User: The target is a bacterial anti-sigma factor antagonist: MEMTISKERQTTIFTLKGRLDSNTAPQFEKQLHDFLVAPSSHLVFDFDDLEYISSAGLRIILNTAKAYNSSPYRFVACAMQEHVQEVFEISGFDSFITIHRSVDESLAALNEE

The starting antibody Fv, numbered sequentially along each chain: VH: QVQLVQSGAEVKKPGSSVKVSCKASGYTFTSKVAHWVRQAPGQGLEWMGWIHPRRGRTQYNEKFKGRVTITADKSTSTAYMELSSLRSEDTAVYYCARFPYGAFYWGQGTTVTVSS VL: DIQMTQSPSSLSASVGDRVTITCKASQNDDLLSAWYQQKPGKAPKSLISSLEWPPSGVPSRFSGSGSGTDFTLTISSLQPEDFATYFCQQMDFFILTFGQGTKVEIK

This is the structural model for those sequences.
């Protein structure tokens, strides 16, 4: 799995490529650690190039949602491929994680007053 | 606004089958999982399985060992649960529900009584 | 499969009492958990989740807490309408598991 971190308009964006599974989840969790312990901006996960997510990946998404739910910042996801979005719908994650069509739509929603 | 309306009560003989319907409204039926949960008299809640209506993907509680079939009709926004080879211990109230955290929408329940 | 052990199985309490119900999962999975209230002859009603995304309309006397495998529902001041059976529930992404229930009865 490849991952890039960027910032735009006081929002941190994690761009994920490939597979988020038991083999790749530990390194992703390591990169997320400081963001989850001390959230300092809104957070977007860009799933445009994410092709697969397992229960190990879903656990990281759940922990991210929990951490940001207790902070003044928001966590959203975007650009999911249909089969990844289906996994979120099966797991019920779409009920408490906002999913946008794109990074741009996410940034627009996060900057509304 | 969200409603799950189930079919009426049924009285069945042992060895027969029952098919309970659950008509959904107020949300996009194909984007949410429908669960089936039953409750025998004086007992707790027992999860039976779920269906994701878009492609009909299902998962079942192993306890029912192929006696349960969950289906969905996208054109009518209706989920179905069929339980075959009924036994007296299958007497219960059967609920459809939208989970998880989809704002606690449970159907009203369907009482199924299995007796000779 | 995650097993949920709920305690106590029943309790007797008076209006105004503080009531605590616990639920223990067999695995530490950081899973999503929820609490339900059920009155006789009625469908279960969702009360609260481990996330701060509870449905509106739940009285503030209901609170949930917990981490890892241990989850707690607290009713800070029991009201007459709170005499009911309470269930914990945990979701392992694809599988739902319910606790066996706690019946709260009037003393």
């Amino acid at each position: 799995m490849e991952m890039t971190i960027s910032k735009e308009r006081q929002t941190t964006i994690f761009t994920l490529k490939g597979r988020l599974d038991s083999n790749t989840a530990p390194q992703f969790e390591k990169q997320l650690h400081d963001f989850l312990v001390a959230p300092s901006s809104h957070l977007v996960f860009d799933f445009d190039d994410l092709e697969y997510i397992s229960s190990a990946g879903l656990r990281i998404i759940l922990n991210t949602a929990k951490a940001y739910n207790s902070s003044p910042y928001r966590f959203v996801a975007c650009a999911m491929q249909e089969h990844v979005q289906e996994v979120f719908e099966i797991s019920g994650f779409d009920s408490f994680i906002t999913i946008h069509r794109s990074v741009d739509e996410s940034l627009a929603a996060l900057n509304e007053e | 606004q969200v409603q799950l309306v189930q079919s009426g009560a049924e009285v069945k003989k042992p060895g027969s089958s029952v098919k309970v319907s659950c008509k959904a409204s107020g949300y996009t039926f194909t984007s949410k999982v429908a669960h089936w949960v039953r409750q025998a008299p004086g007992q707790g809640l027992e999860w039976m399985g779920w269906i994701h209506p878009r492609r009909g993907r299902t998962q079942y509680n192993e306890k029912f060992k192929g006696r349960v079939t969950i289906t969905a009709d996208k054109s009518t926004s209706t989920a179905y649960m069929e339980l075959s080879s009924l036994r007296s211990e299958d007497t219960a109230v059967y609920y459809c529900a939208r989970f998880p955290y989809g704002a606690f929408y449970w159907g009203q329940g369907t009482t199924v009584t299995v007796s000779s | 499969d995650i097993q949920m052990t709920q305690s106590p199985s029943s309790l007797s309490a008076s209006v105004g009492d503080r009531v605590t119900i616990t639920c223990k999962a067999s695995q530490n999975d950081d899973l999503l958990s929820a609490w339900y209230q059920q009155k006789p002859g009625k469908a279960p009603k969702s009360l609260i989740s481990s996330l701060e995304w509870p449905p509106s309309g739940v009285p503030s006397r209901f609170s949930g807490s917990g981490s890892g495998t241990d989850f707690t529902l607290t009713i800070s001041s029991l009201q007459p309408e709170d005499f009911a059976t309470y269930f914990c529930q945990q979701m392992d992404f694809f599988i739902l598991t319910f606790g066996q229930g706690t019946k709260v009865e009037i003393k």

Advisor: All structures and binding outcomes here are computed, not measured.

User: Is heavy R57Q + light F93L likely to strengthen binding? Heavy R57 in CDR-H2 touches target I90, and light F93 in CDR-L3 touches target S55, L58 and F93.

Advisor: No, it is predicted to weaken it. Heavy Q57 still reaches I90, but light L93 has no stable contact. Losing the ring's coverage may contribute, though neither edit is isolated.

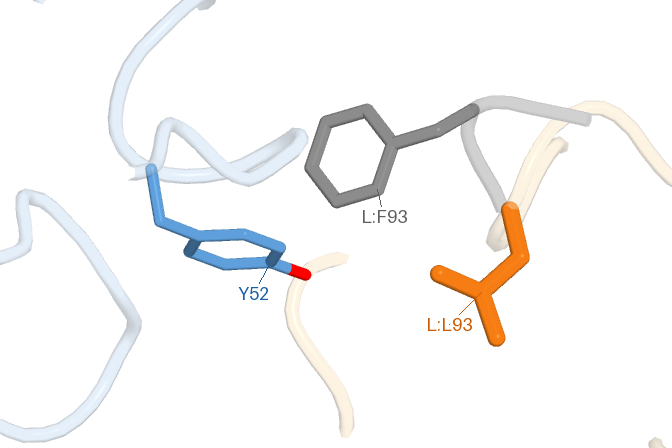
Light F93L near target Y52, with the old binder overlaid on the new pose (old side chain gray, new orange, target blue). In every panel, a dashed line is a polar contact in that particular model; the discussion ignores those that don't recur across predictions.

User: Rate heavy W50L + heavy R57A + light W53L. Both heavy residues touch target I90, while light W53 in CDR-L2 touches target N69 and F96.

Advisor: Very harmful, by prediction. No reliable pose emerges, perhaps because the smaller side chains remove too much packing surface.

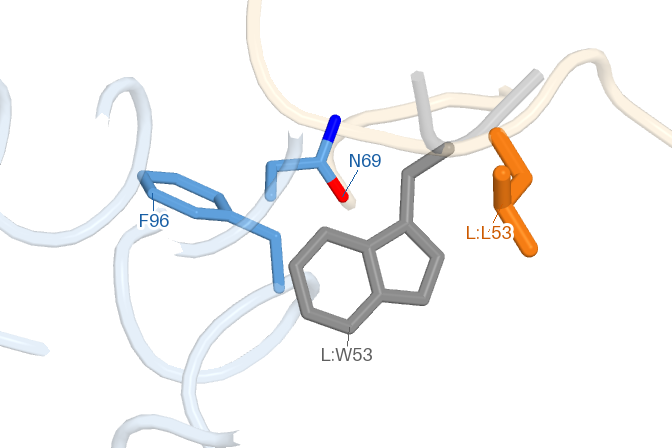
Light W53L with target N69 and F96, overlaid on the earlier pose.

User: Would heavy R55N + light D30N + light L51F hold the target more firmly? Heavy R55 salt-bridges target E86, light D30 has no stable contact, and light L51 touches target L62 and F96.

Advisor: No, about as firmly in the model. Heavy N55 hydrogen-bonds to E86, light N30 stays free, and light F51 adds target A65. Light W53 loses F96, so gains and losses may cancel.

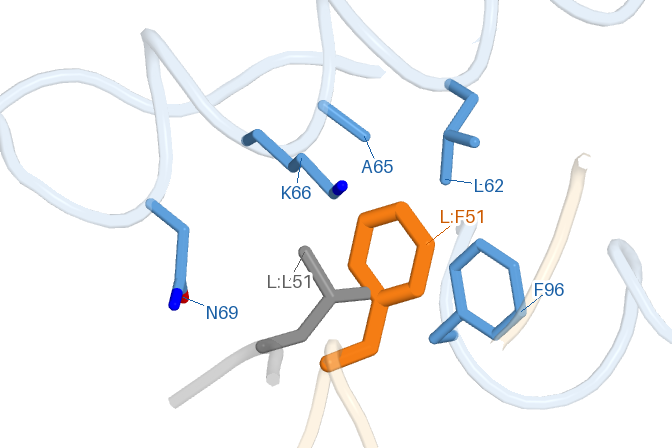
Light L51F with target L62, A65, K66, N69 and F96.

User: Is heavy R55I + light L51K likely to help? Again, the old residues meet target E86, and L62 and F96, respectively.

Advisor: No, predicted binding weakens. Heavy I55 merely rests against E86, and light K51 loses its contacts. The chemistry looks mismatched twice: a hydrocarbon beside an acid, and a charge beside a hydrophobic patch.

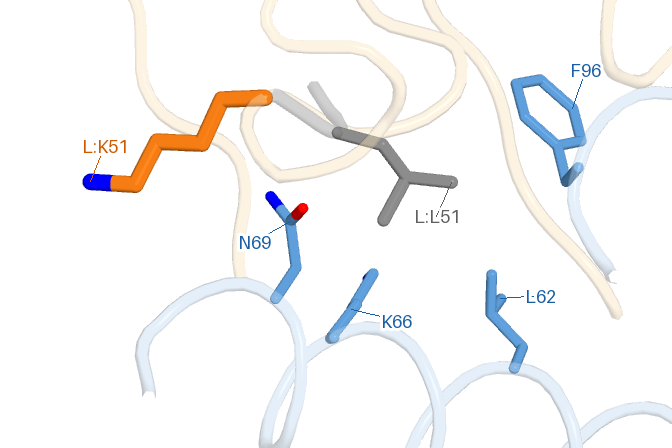
Light L51K with target L62, K66, N69 and F96.

User: Rate heavy K32Y + light L51M. Heavy K32 in CDR-H1 salt-bridges target D94, and light L51 lies against target L62 and F96.

Advisor: Most likely very harmful. The prediction finds no convincing pose. Tyrosine cannot replace the charge pair, a plausible cause, though the methionine may share responsibility.

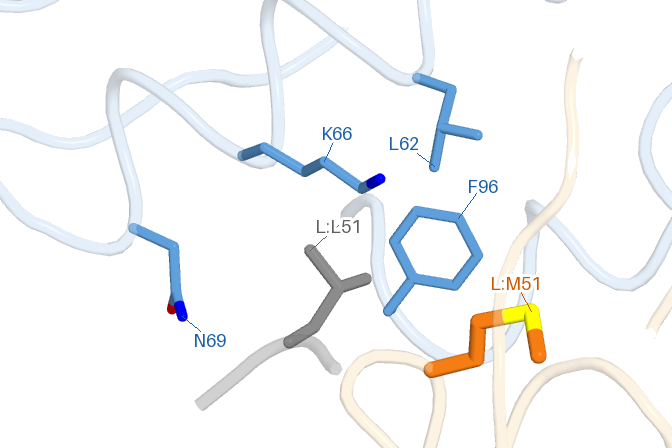
Light L51M with target L62, K66, N69 and F96, overlaid on the earlier pose.

User: Would light D29V + light E52P + light L96S grip more firmly? Light D29 in CDR-L1 has a backbone hydrogen bond to target R59, and the others lack stable contacts.

Advisor: Yes, more firmly in the model, and this becomes the baseline. Light P52 meets target N69 on a helix, while light V29 and S96 have no lasting partner. Proline may steady CDR-L2, but the contacts explain little.

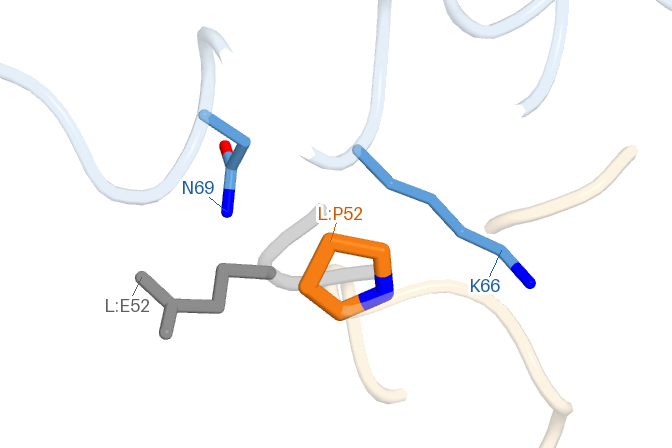
Light E52P with target K66 and N69.

User: Is heavy Y101D + light F93L likely to strengthen binding? Heavy Y101 in CDR-H3 hydrogen-bonds to the target S91 backbone and touches G92 and F96. Light F93 now contacts target S55, L58, R59, S91 and F93.

Advisor: No, the prediction is neutral. Heavy D101 only grazes target S95, while light L93 contacts target L58 and V87. New bonds elsewhere, including heavy R57 to target E86, may compensate for the lost rings.

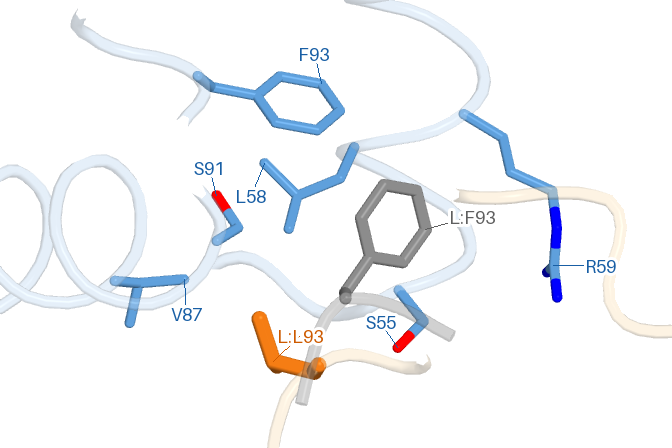
Light F93L with target S55, L58, R59, V87, S91 and F93.

User: Rate heavy V33N + heavy R54S + light F94Q. Heavy V33 and light F94 touch target I90, and heavy R54 salt-bridges target E89.

Advisor: The prediction is very harmful. The pose moves, heavy N33 hydrogen-bonds to the I90 backbone, and the other new residues disengage. Heavy K32 also loses target D94. Small or polar replacements probably sacrifice both hydrophobic cover and charge pairing.

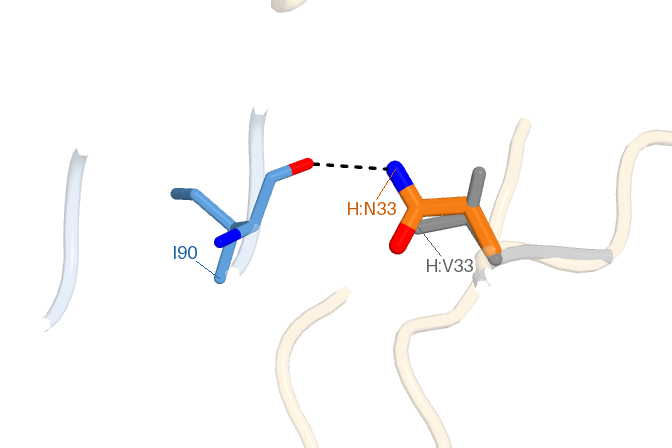
Heavy V33N with target I90, the old binder overlaid on the new pose.

User: Would heavy V33W + heavy R54Y + light F93Q hold more firmly? The old residues meet target I90, E89 and the patch around L58, respectively.

Advisor: No, far less firmly by prediction, with no trustworthy pose. Crowding at I90, the missing charge and a polar group at the L58 patch could each contribute.

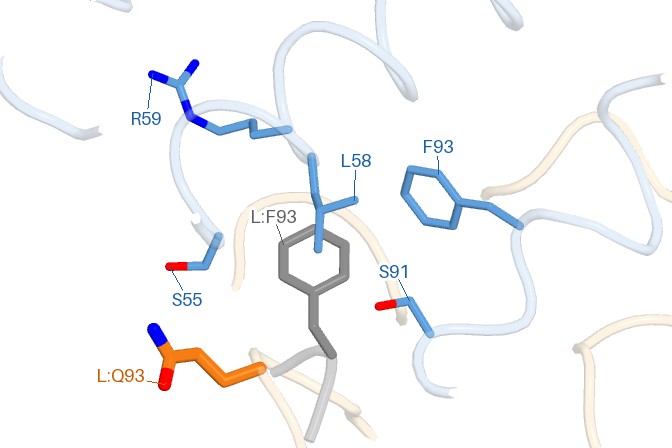
Light F93Q with target S55, L58, R59, S91 and F93, overlaid on the earlier pose.

User: Is heavy R55K + light P52L + light F93H likely to help? These positions currently engage target E86, N69 and the L58 patch, respectively.

Advisor: No, it is expected to weaken binding. Heavy K55 pairs with target E82 instead, light L52 loses N69, and light H93 only skims target S55, I90 and S91. Histidine may be too polar here.

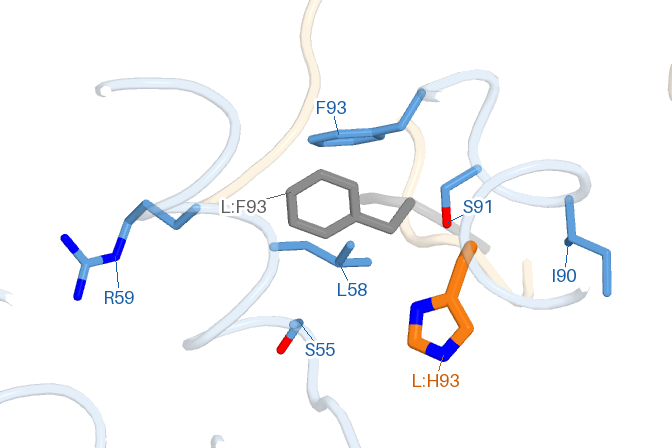
Light F93H with target S55, L58, R59, I90, S91 and F93.

User: Rate heavy S31T + heavy H52Y + heavy P100Y. Heavy S31 grazes target E89 and D94, and heavy P100 grazes target S95. Heavy H52 contacts target E86, E89 and I90, hydrogen-bonding to E89.

Advisor: Beneficial, by prediction, so this is the new baseline. Heavy Y52 keeps those interactions, heavy T31 settles against E89, and heavy Y100 against S95. Heavy R54 and R55 gain salt bridges to target E82. Fuller packing plausibly helps, though no edit earns the credit alone.

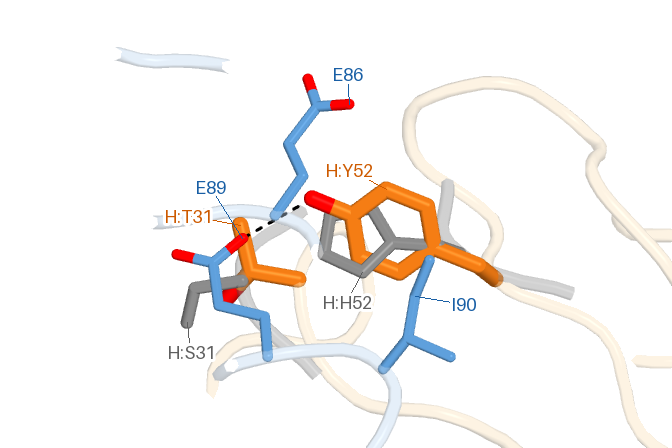
Heavy H52Y and heavy S31T with target E86, E89 and I90.

User: Would heavy V33I + heavy F99Y bind more firmly? Heavy V33 touches target I90, and heavy F99 in CDR-H3 touches target G92 and F96.

Advisor: No, less firmly in the model. Heavy I33 retains I90, while heavy Y99 keeps only G92. Both side chains grow, so space may be tight.

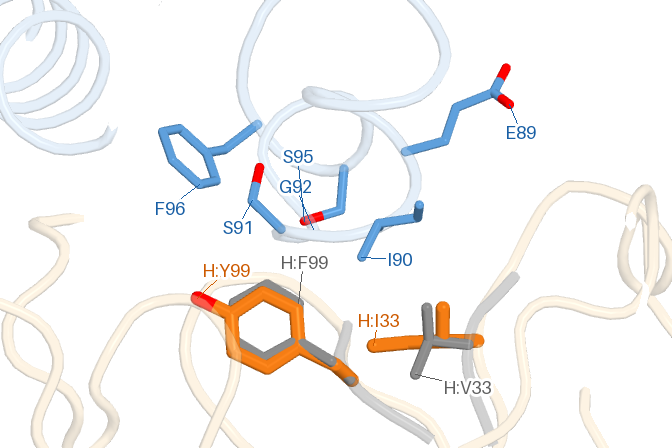
Heavy F99Y and heavy V33I with target E89, I90, S91, G92, S95 and F96.

User: Is heavy Y52F + light D30Y likely to strengthen binding? Heavy Y52 lies along target E86, E89 and I90 and hydrogen-bonds to E89. Light D30 brushes target R59, L62 and N63.

Advisor: No, predicted binding is weaker. Heavy F52 keeps the packing without the hydrogen bond, and light Y30 leans on R59. The missing hydroxyl is a reasonable suspect, although heavy R54 also loses target E82.

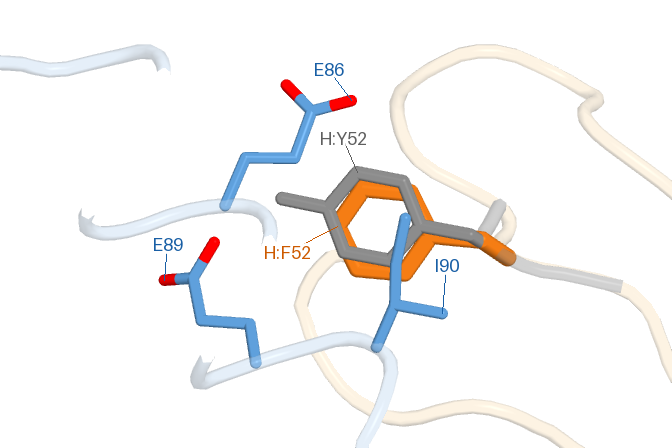
Heavy Y52F with target E86, E89 and I90.

User: Rate heavy T31H + light L31S. Heavy T31 touches target E89, and light L31 skims target R59, L62 and K66.

Advisor: Neutral, the prediction suggests. Heavy H31 keeps E89, and light S31 still skims L62 and K66, so little seems to change.

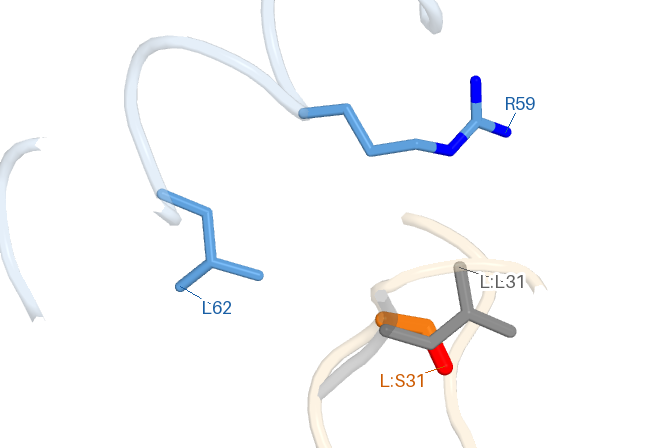
Light L31S with target R59 and L62.

User: Would heavy Y52N + heavy R54S + heavy Y100M hold more firmly? Heavy Y52 covers target E86, E89 and I90, heavy R54 salt-bridges target E82 and E86, and heavy Y100 touches target S95.

Advisor: No, far less firmly in the model. Heavy N52 hydrogen-bonds to E86 and E89 but loses the packing. Heavy S54 and M100 only graze E89 and S95, respectively. Hydrogen bonds apparently cannot replace the lost rings and charge.

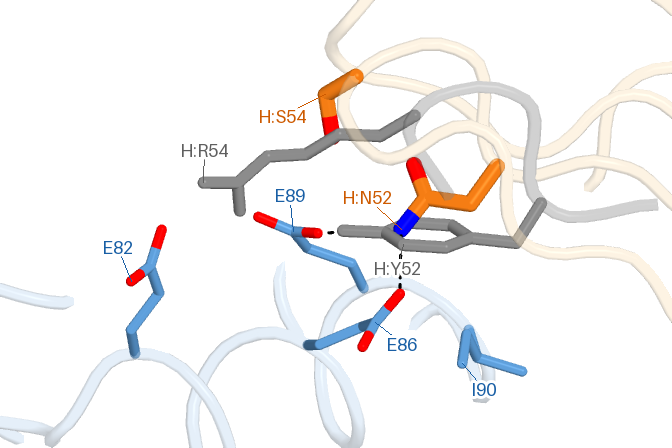
Heavy Y52N and heavy R54S with target E82, E86, E89 and I90.

User: Is heavy F99M + light L51V likely to help? Heavy F99 touches target G92 and F96, and light L51 also touches F96.

Advisor: Yes, predicted binding strengthens, making this the baseline. Heavy M99 keeps only G92, and light V51 keeps F96. Heavy R57 gains a salt bridge to target E86, and light L31 reaches target L58 and F93, though some other contacts disappear. Slimmer side chains may let the surfaces settle together.

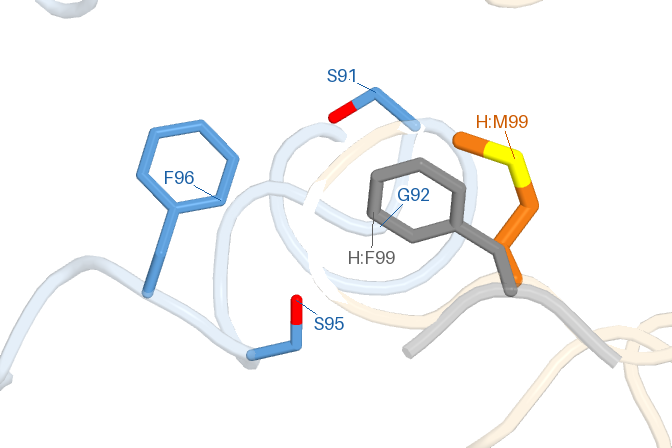
Heavy F99M with target S91, G92, S95 and F96.

User: Rate heavy R54K + heavy Y100F + light V51I. Heavy R54 now salt-bridges target E89, heavy Y100 touches target S95, and light V51 touches target F96.

Advisor: Neutral, by prediction. Heavy K54 pairs with target E82, while heavy F100 and light I51 keep their partners. Preserving charge, ring and hydrophobicity seems sufficient.

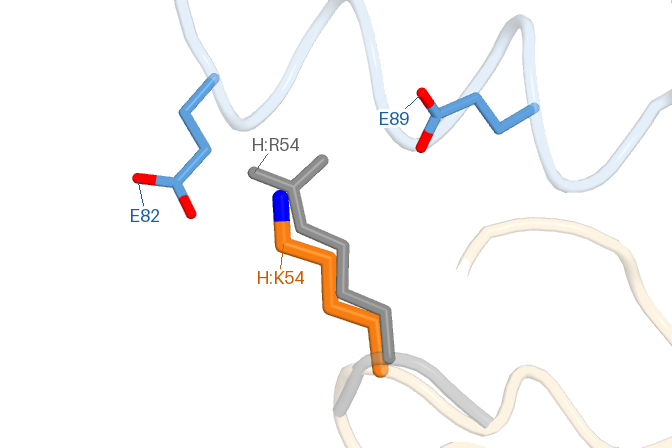
Heavy R54K with target E82 and E89.

User: Which design is best overall?

Advisor: The one carrying heavy S31T + H52Y + F99M + P100Y and light D29V + L51V + E52P + L96S. Its modelled interface is confident, and its predicted binding is far better than at the start.

Its sequence: VH: QVQLVQSGAEVKKPGSSVKVSCKASGYTFTTKVAHWVRQAPGQGLEWMGWIYPRRGRTQYNEKFKGRVTITADKSTSTAYMELSSLRSEDTAVYYCARMYYGAFYWGQGTTVTVSS VL: DIQMTQSPSSLSASVGDRVTITCKASQNVDLLSAWYQQKPGKAPKSLISSVPWPPSGVPSRFSGSGSGTDFTLTISSLQPEDFATYFCQQMDFFISTFGQGTKVEIK

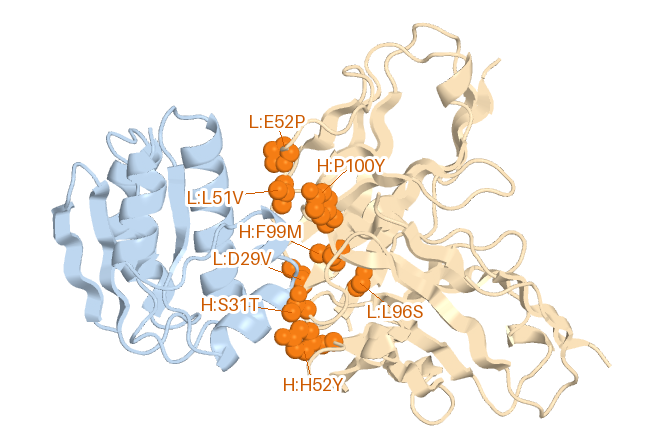
The final complex, target pale blue and binder pale orange, with changed side chains as orange spheres.

User: What does this target want from a binder?

Advisor: The edits come in groups, so single-position lessons are inferences. The predictions favor positive charge facing target E86, E89 and D94, supplied by heavy K32, R54, R55 and R57. Lysine appears acceptable at heavy 54, and asparagine at heavy 55.

They favor covering helical target I90 with a compact heavy V33, a broad heavy W50, and a ring at heavy 52 that also hydrogen-bonds to E89. Target G92 and S95 suit methionine at heavy 99 and an aromatic at heavy 100. Target F96 and the L58 patch suit hydrophobic residues at light 51, 53 and 93.

The predictions argue against removing the charge at heavy 32 or 54, enlarging heavy 33, shrinking the tryptophans, or placing polar side chains at light 51, 93 or 94.